The target is the Stage 0 sporulation protein A homolog from Eubacteriales, and the sequence used here may represent a single domain of it.

Target sequence: MMKKIKRIINIEDSMGKHWDINRALSWNGYPNAELASNAEQGLEMIENAIKEGNPYELLITDMYFSVHGAESEEAGLYVIEELKKRNIQMPIIVCSSLNYNIPEITGCVFYNKSKDLSWEFREVLNRLS

Starting binder, a 75-residue minibinder: NNNSSSLSSAEIAELRRILQILEAMMEFLLDILEEVESDDDDENAEERKRIKKALWAIMEYLMEIIAEVDKAINQ

Here is the predicted structure of the unmutated complex.
């Protein structure tokens, strides 16, 4: 039985990391996340989903991807601020090789290829209910 | 309409074998992508960009197929 969350977006420019996230989501009973590879694509997808009446119910974002065509180490912060400016409310999980403690997010999953990402996601995903 | 909706244990076992193959293909394509991305030679930058774009499209489609096979196993 799928979890109550029906639609997840992952803003991420690493296909390998996206695959690892999707396997962790599946192991925890969540659907695969849809992929956006930069800030503008991600924000456009989020807004379009709202307009269609089928909004994403979870954002999983990295901190390192492109904003306005340039790579940024704070790209996830930019997305979070844009969502706030646009008055878009949704749970946010940061999945990064650095730890973040930001009041706007549900939690942070530390990404390490050698760790079992499924358990790390379980801890943060349990905070959604 | 659902007169063949119930899968036999043999059919489920075949789908699981297919799923293993698809996941192995995914891992293989990721290895290729990593090789393409680790090369920063400017001379071939546009070719690497085209290859990366093609690999991304293939892997996105492959993940959709994997999700459908997994769904069929667990329905």
């Amino acid at each position: 039985m799928m979890k109550k969350i029906k639609r997840i977006i992952n803003i991420e420019d690493s296909m390998g990391k996206h695959w690892d996230i999707n396997r962790a989501l599946s192991w925890n009973g969540y659907p695969n996340a849809e992929l956006a590879s930069n800030a503008e694509q991600g924000l456009e997808m989020i807004e379009n989903a709202i307009k269609e009446g089928n909004p994403y119910e979870l954002l999983i974002t990295d901190m390192y991807f492109s904003v306005h065509g340039a790579e940024s180490e704070e790209a996830g912060l930019y997305v979070i601020e844009e969502l706030k400016k646009r008055n878009i409310q949704m749970p946010i999980i940061v999945c990064s090789s650095l730890n973040y403690n930001i009041p706007e997010i549900t939690g942070c999953v530390f990404y390490n290829k050698s760790k079992d990402l499924s358990w790390e996601f379980r801890e943060v995903l349990n905070r959604l209910s | 309409n659902n007169n063949s909706s119930s899968l036999s244990s043999a059919e489920i076992a075949e789908l699981r074998r297919i799923l293993q193959i698809l996941e192995a293909m995914m891992e293989f394509l990721l290895d290729i992508l990593e090789e393409v991305e680790s090369d920063d030679d400017d001379e071939n930058a546009e070719e690497r960009k085209r290859i990366k774009k093609a690999l991304w499209a293939i892997m996105e489609y492959l993940m959709e197929i994997i999700a459908e096979v997994d769904k069929a196993i667990n329905q």

The site centres on a target helix carrying M15, G16, H18, W19 and R23, with D13 in a neighbouring loop and L35 on a strand. The starting binder lays two helices across it. E23, M26, E27, L30 and L33 face the target from the first helix, and W56, M59, M63 and I66 from the second.

Binding has not been measured; all structures and outcomes here are computed predictions. Each round applies one or more replacements to the current lead, initially the starting binder.

## Round 1: L30A

My guess, from the prediction, is that L30A greatly weakens binding. On the binder's first helix, L30 rests against target M15, G16 and W19, whereas alanine only grazes G16. Binder E27 also ends up near the like-charged target D20. Glycine has no side chain, so the leucine probably fills a hollow between M15 and W19 that a methyl group leaves empty. The starting binder remains the current lead.

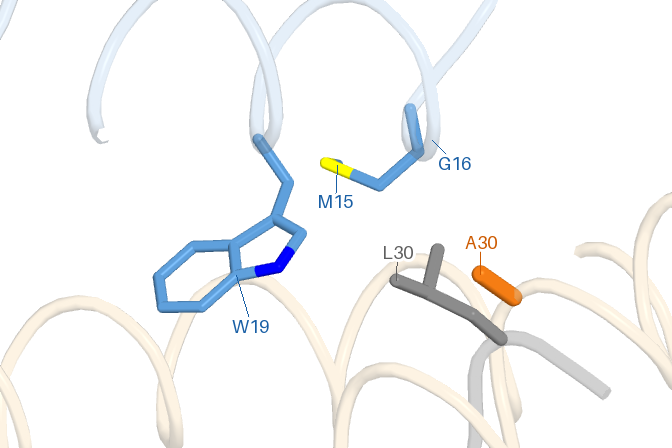
L30A beside target M15, G16 and W19, with the old side chain in gray, the new one in orange and target residues in blue. These views use one predicted model apiece and draw its polar contacts as dashes; a bond that most other predictions lack is treated as absent in the text.

## Round 2: M63Q

With M63Q, binding is expected to increase relative to the current lead. On the second helix, M63 lies against target M15, H18 and W19. Glutamine keeps the W19 contact and trades the others for hydrogen bonds to target N22 and the backbone of N32. It has about the reach of methionine but ends in an amide, which appears to suit this polar edge of the site. M63Q is carried forward.

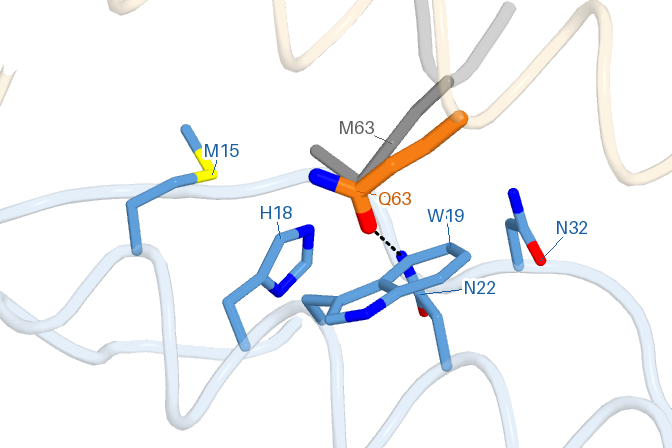
M63Q with target M15, H18, W19, N22 and N32.

## Round 3: L33Q

Variant L33Q shows a predicted loss in affinity. In the current lead, this first-helix leucine only brushes target M15, and glutamine does the same. Elsewhere, binder E34 gains a salt bridge to target K113, while binder D70 loses a hydrogen bond to target S26. A nonpolar neighbour may suit M15 better, but the contacts do not establish the cause. L33 is retained.

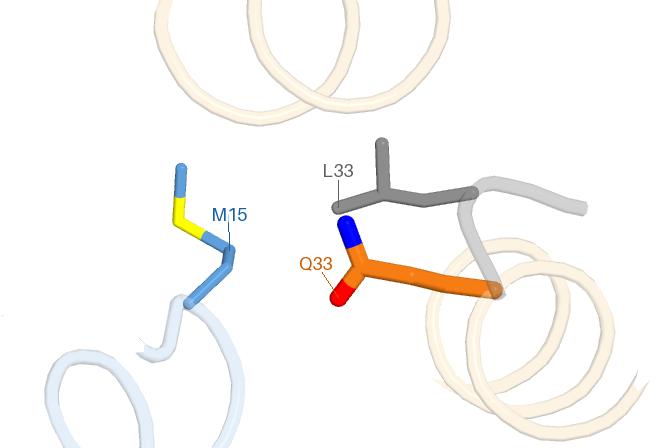
L33Q next to target M15.

## Round 4: M26Y, E60V and E64S

For the variant combining M26Y, E60V and E64S, the modelled affinity declines sharply. On the first helix, tyrosine keeps the contact of M26 with target W19 and adds M15. On the second, position 60 stays at the fringe of target M15 and L35, and position 64 has no lasting contact in either form.

Binder E27 comes to lie against target W19 and binder E34 pairs with target K113, but binder Q63 loses its hydrogen bond to target N22. The bulky ring may shift the binder, or valine and serine may destabilise its helix; the effects cannot be separated. None of the replacements is kept.

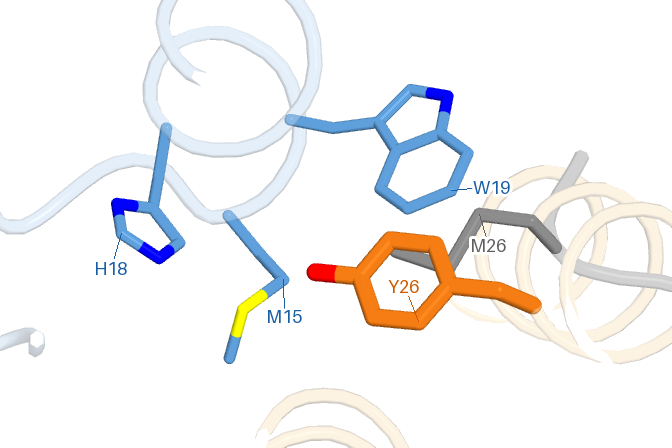
M26Y with target M15, H18 and W19.

## Round 5: E23R

The E23R form is predicted to perform far worse than the current lead. Both glutamate and arginine lie against target W19 from the first helix, so the contacts alone do not explain the drop. One plausible cause is the reversal of charge near the target's own positively charged R23. The binder keeps E23.

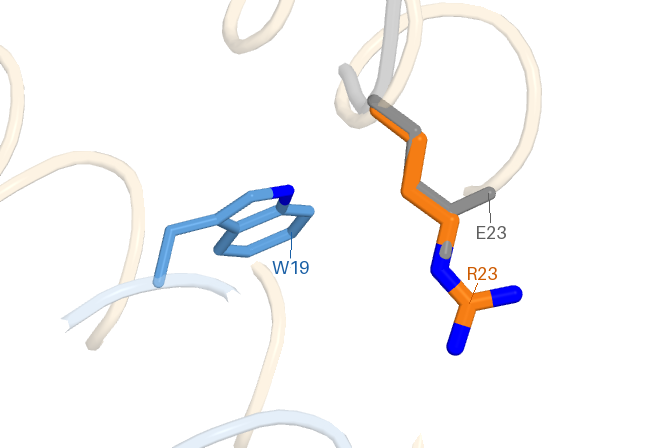
E23R beside target W19.

## Round 6: W56T

My guess from the model is that W56T weakens binding substantially. From the second helix, W56 spreads across target D13, M15 and L35. Threonine makes only glancing contact with M15, and the hydrogen bond from binder D70 to target S26 is also lost. A small, branched side chain probably cannot cover the surface that the broad indole ring does. W56 stays.

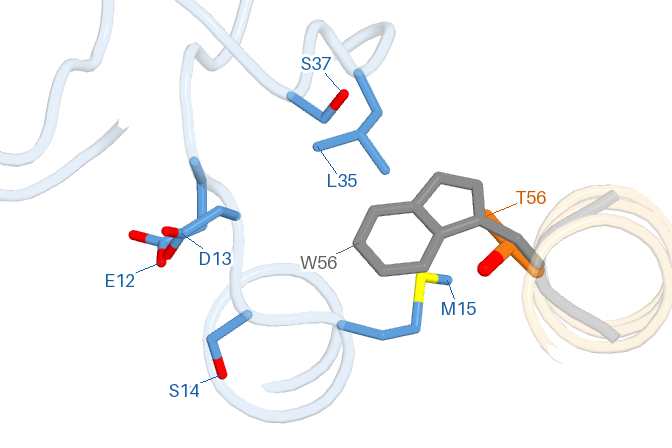
W56T among target residues including D13, M15, L35 and S37.

## Round 7: E23K, E27Y and W56V

With E23K, E27Y and W56V together, binding is expected to fall far below that of the current lead. The variant cannot be placed reliably on the target, so its contacts are unknown. In the current lead, binder E23 lies against target W19, E27 hydrogen-bonds to that same residue, and W56 covers target D13, M15 and L35. The variant repeats the charge reversal at position 23 and the loss of bulk at 56, but this round cannot apportion blame. The current lead is unchanged.

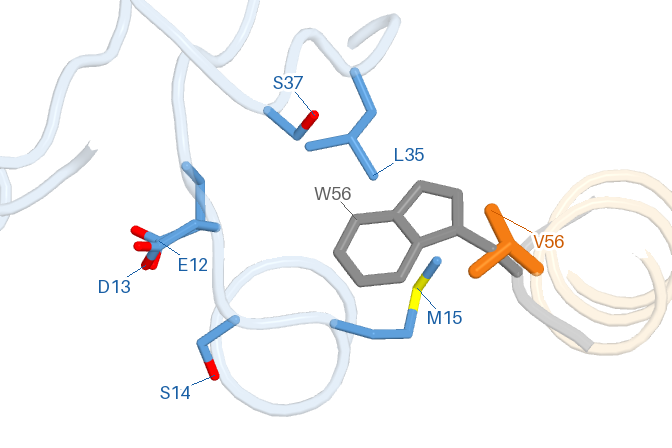
W56V, with the variant laid onto the earlier design's pose, near target residues including D13, M15, L35 and S37.

## Round 8: E27K, Q63N and E64Q

The variant carrying E27K, Q63N and E64Q gives a computed loss in affinity. Binder E27 hydrogen-bonds to target W19, whereas lysine gives up that bond and brings a positive charge close to target R23. Asparagine at binder position 63 loses the bonds to target N22 and N32 and only skims M15, H18 and W19. Position 64 remains out of regular contact, while binder A67 settles against target N32. Repulsion and the shorter amide could both contribute, and the combination is dropped.

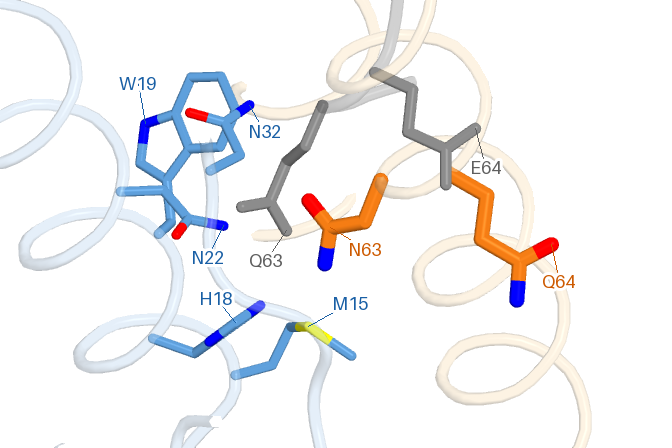
Q63N and E64Q with target M15, H18, W19, N22 and N32.

## Round 9: N74L

For the N74L variant, the predicted affinity improves. Position 74 sits at the end of the binder's second helix, and neither side chain engages the target consistently. The differences appear elsewhere, as binder E23 and D70 each form a salt bridge with target R23. Leucine favors helices more than asparagine does and may steady this end of the binder, although the contacts show no direct cause. N74L joins M63Q in the current lead.

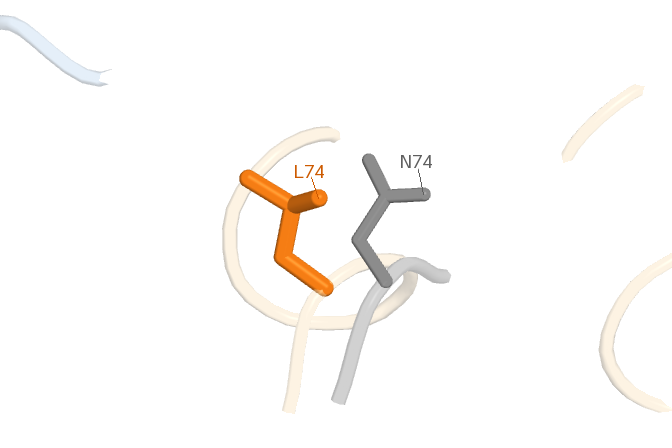
N74L, with no target residue close enough to be drawn.

## Round 10: Q63N

The Q63N form is predicted to perform much worse than the current lead. Asparagine retains the amide but is one methylene shorter. The hydrogen bonds to target N22 and the N32 backbone disappear, and the contact with W19 becomes marginal. Binder L33 also loses its hold on target M15, and binder D70 its salt bridge to target R23. Taken with round 2, this suggests that the amide helps only when it has enough reach. Q63 is retained.

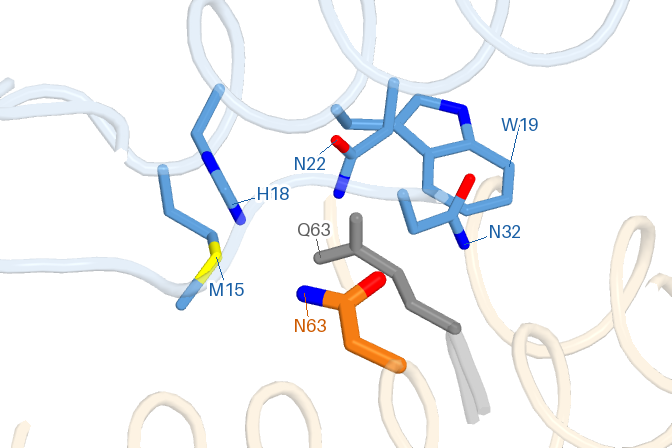
Q63N with target M15, H18, W19, N22 and N32.

## Round 11: N44R

My guess, based on the model, is that N44R leaves binding essentially unchanged. The residue lies in a binder loop, where neither asparagine nor arginine makes a sustained contact with the target. The added charge presumably has nothing to act on. The replacement is not adopted.

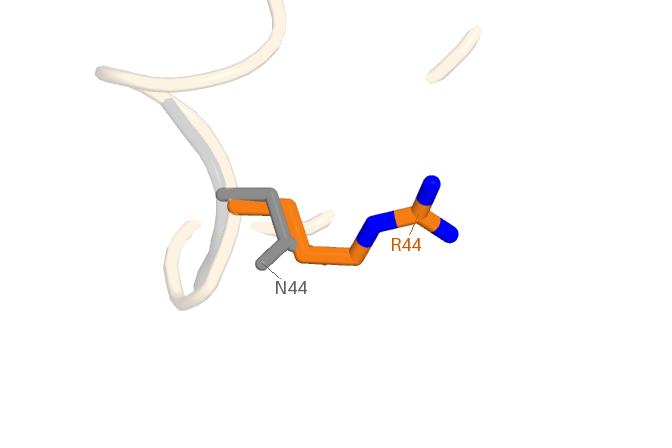
N44R, with no target residue near enough to be shown.

## Round 12: W56V

With W56V alone, binding is expected to decrease steeply. In the current lead, W56 covers target M15 and L35; with valine, no dependable binding arrangement emerges. This replacement could therefore account for the round 7 result by itself. Since both polar threonine and nonpolar valine fare poorly, the position appears to need size as well as hydrophobicity. W56 stays.

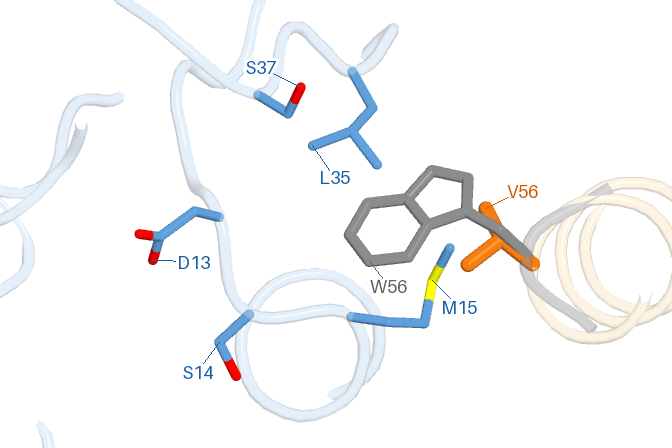
W56V, with the variant laid onto the earlier design's pose, near target D13, S14, M15, L35 and S37.

## Round 13: E23D

Variant E23D shows a large predicted loss in affinity. Binder E23 now lies along target W19 and forms a salt bridge with target R23. Aspartate has the same charge but only just reaches either residue. Arginine supplied length without the negative charge and aspartate supplies the charge without the length, so the position seems to need both. E23 is retained.

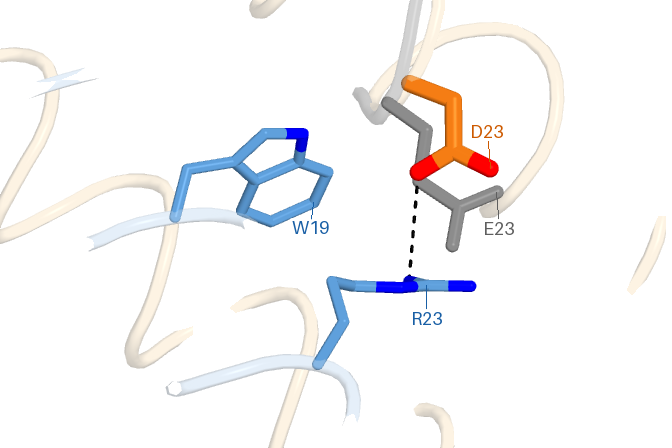
E23D with target W19 and R23.

## Round 14: I66L

For the I66L variant, the computed affinity declines markedly. Both side chains sit against target W19 from the second helix, and the contacts offer no explanation. The two residues are isomers that branch at different carbons, so the fit against the ring, or between the binder's helices, may depend on exact shape. I66 stays.

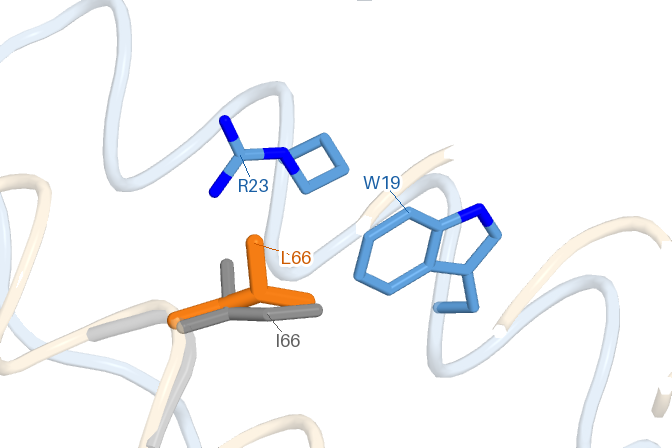
I66L with target W19 and R23.

## Round 15: E27D

The E27D form is predicted to perform on a par with the current lead. Binder E27 hydrogen-bonds to target W19 but also sits near the negatively charged target D20. The shorter aspartate loses the bond, keeping only a faint contact with W19, and avoids the close approach to D20. These effects may cancel, or the bond may contribute little. The replacement is not adopted.

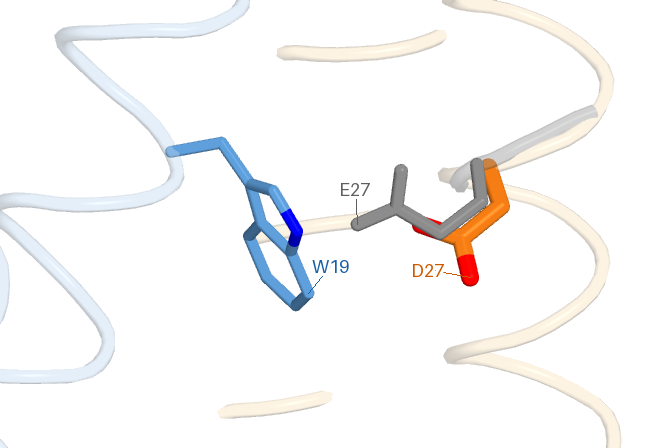
E27D beside target W19.

## Round 16: E60L, D70I and K71H

My guess from the prediction is that E60L, D70I and K71H together strengthen binding. All lie on the binder's second helix. Leucine at 60 sits firmly against target M15 and L35, which glutamate only grazed. Isoleucine at 70 exchanges a salt bridge to target R23 and a hydrogen bond to S26 for close contact with target S26 and W27. Unlike the unengaged K71, histidine meets target M2 and S26 and hydrogen-bonds to the backbone of Y30.

Binder L19 and I73 also reach target W27, and binder E64 hydrogen-bonds to target N32. On the first helix, E23 loses its salt bridge to target R23, while E27 loses its hydrogen bond to target W19 and L30 its contact with that ring. The wider nonpolar coverage probably outweighs these losses, though no single replacement can be credited. All three are carried forward.

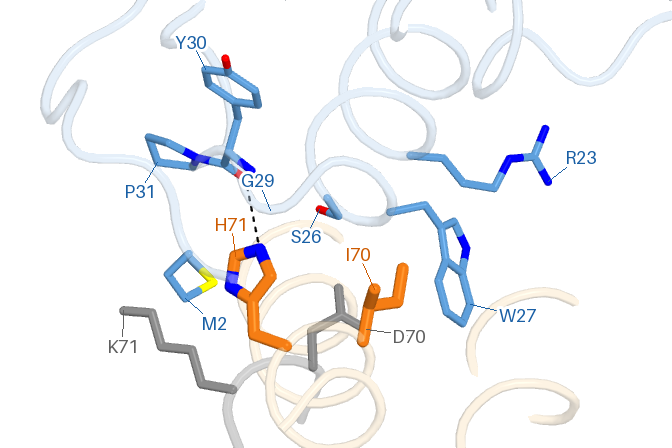
D70I and K71H among target residues including M2, R23, S26, W27 and Y30.

## The final design

The best design overall comes from round 16 and carries E60L, M63Q, D70I, K71H and N74L. It is predicted to bind far better than the starting binder, with a confidently modelled interface in which binder L74 now also touches target W27.

Final sequence: NNNSSSLSSAEIAELRRILQILEAMMEFLLDILEEVESDDDDENAEERKRIKKALWAIMLYLQEIIAEVIHAILQ

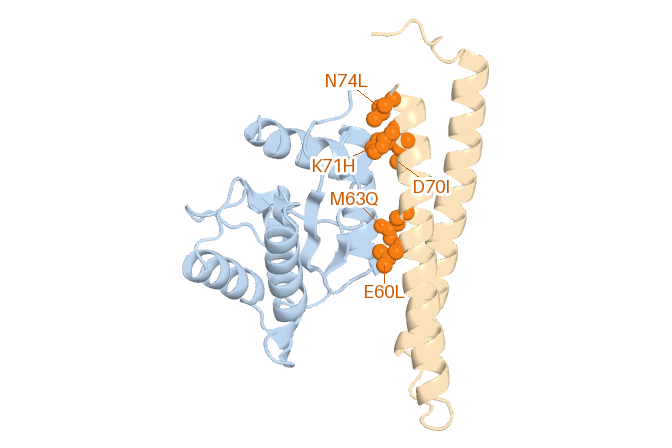
The whole final complex, with the target in pale blue, the binder in pale orange and side chains that differ from the start as orange spheres.

## What the target wants from a binder

The predictions favor close, well-shaped coverage of target M15 and W19. Around M15, the binder uses leucines at 30 and 33 and a large tryptophan at 56 that extends to target L35; M59 and L60 add to this cover but were not tested individually. Against W19, the favored residues are glutamate at 23 and isoleucine at 66, alongside M26. At 63, a glutamine is long enough to hydrogen-bond to target N22 and the N32 backbone.

The predictions also favor extending the interface to target S26 and W27, through nonpolar binder residues at 19, 70, 73 and 74 and a histidine at 71, although much of that evidence comes from a combined change. Binder position 27 tolerates aspartate, and loop position 44 tolerates arginine.

The changes to avoid, according to the models, are small side chains at binder positions 30 and 56, glutamine at 33, and a positive charge at 23. Even conservative replacements at the centre of the site, namely E23D, Q63N and I66L, carry large predicted costs, which suggests that reach and shape matter as much as chemical class.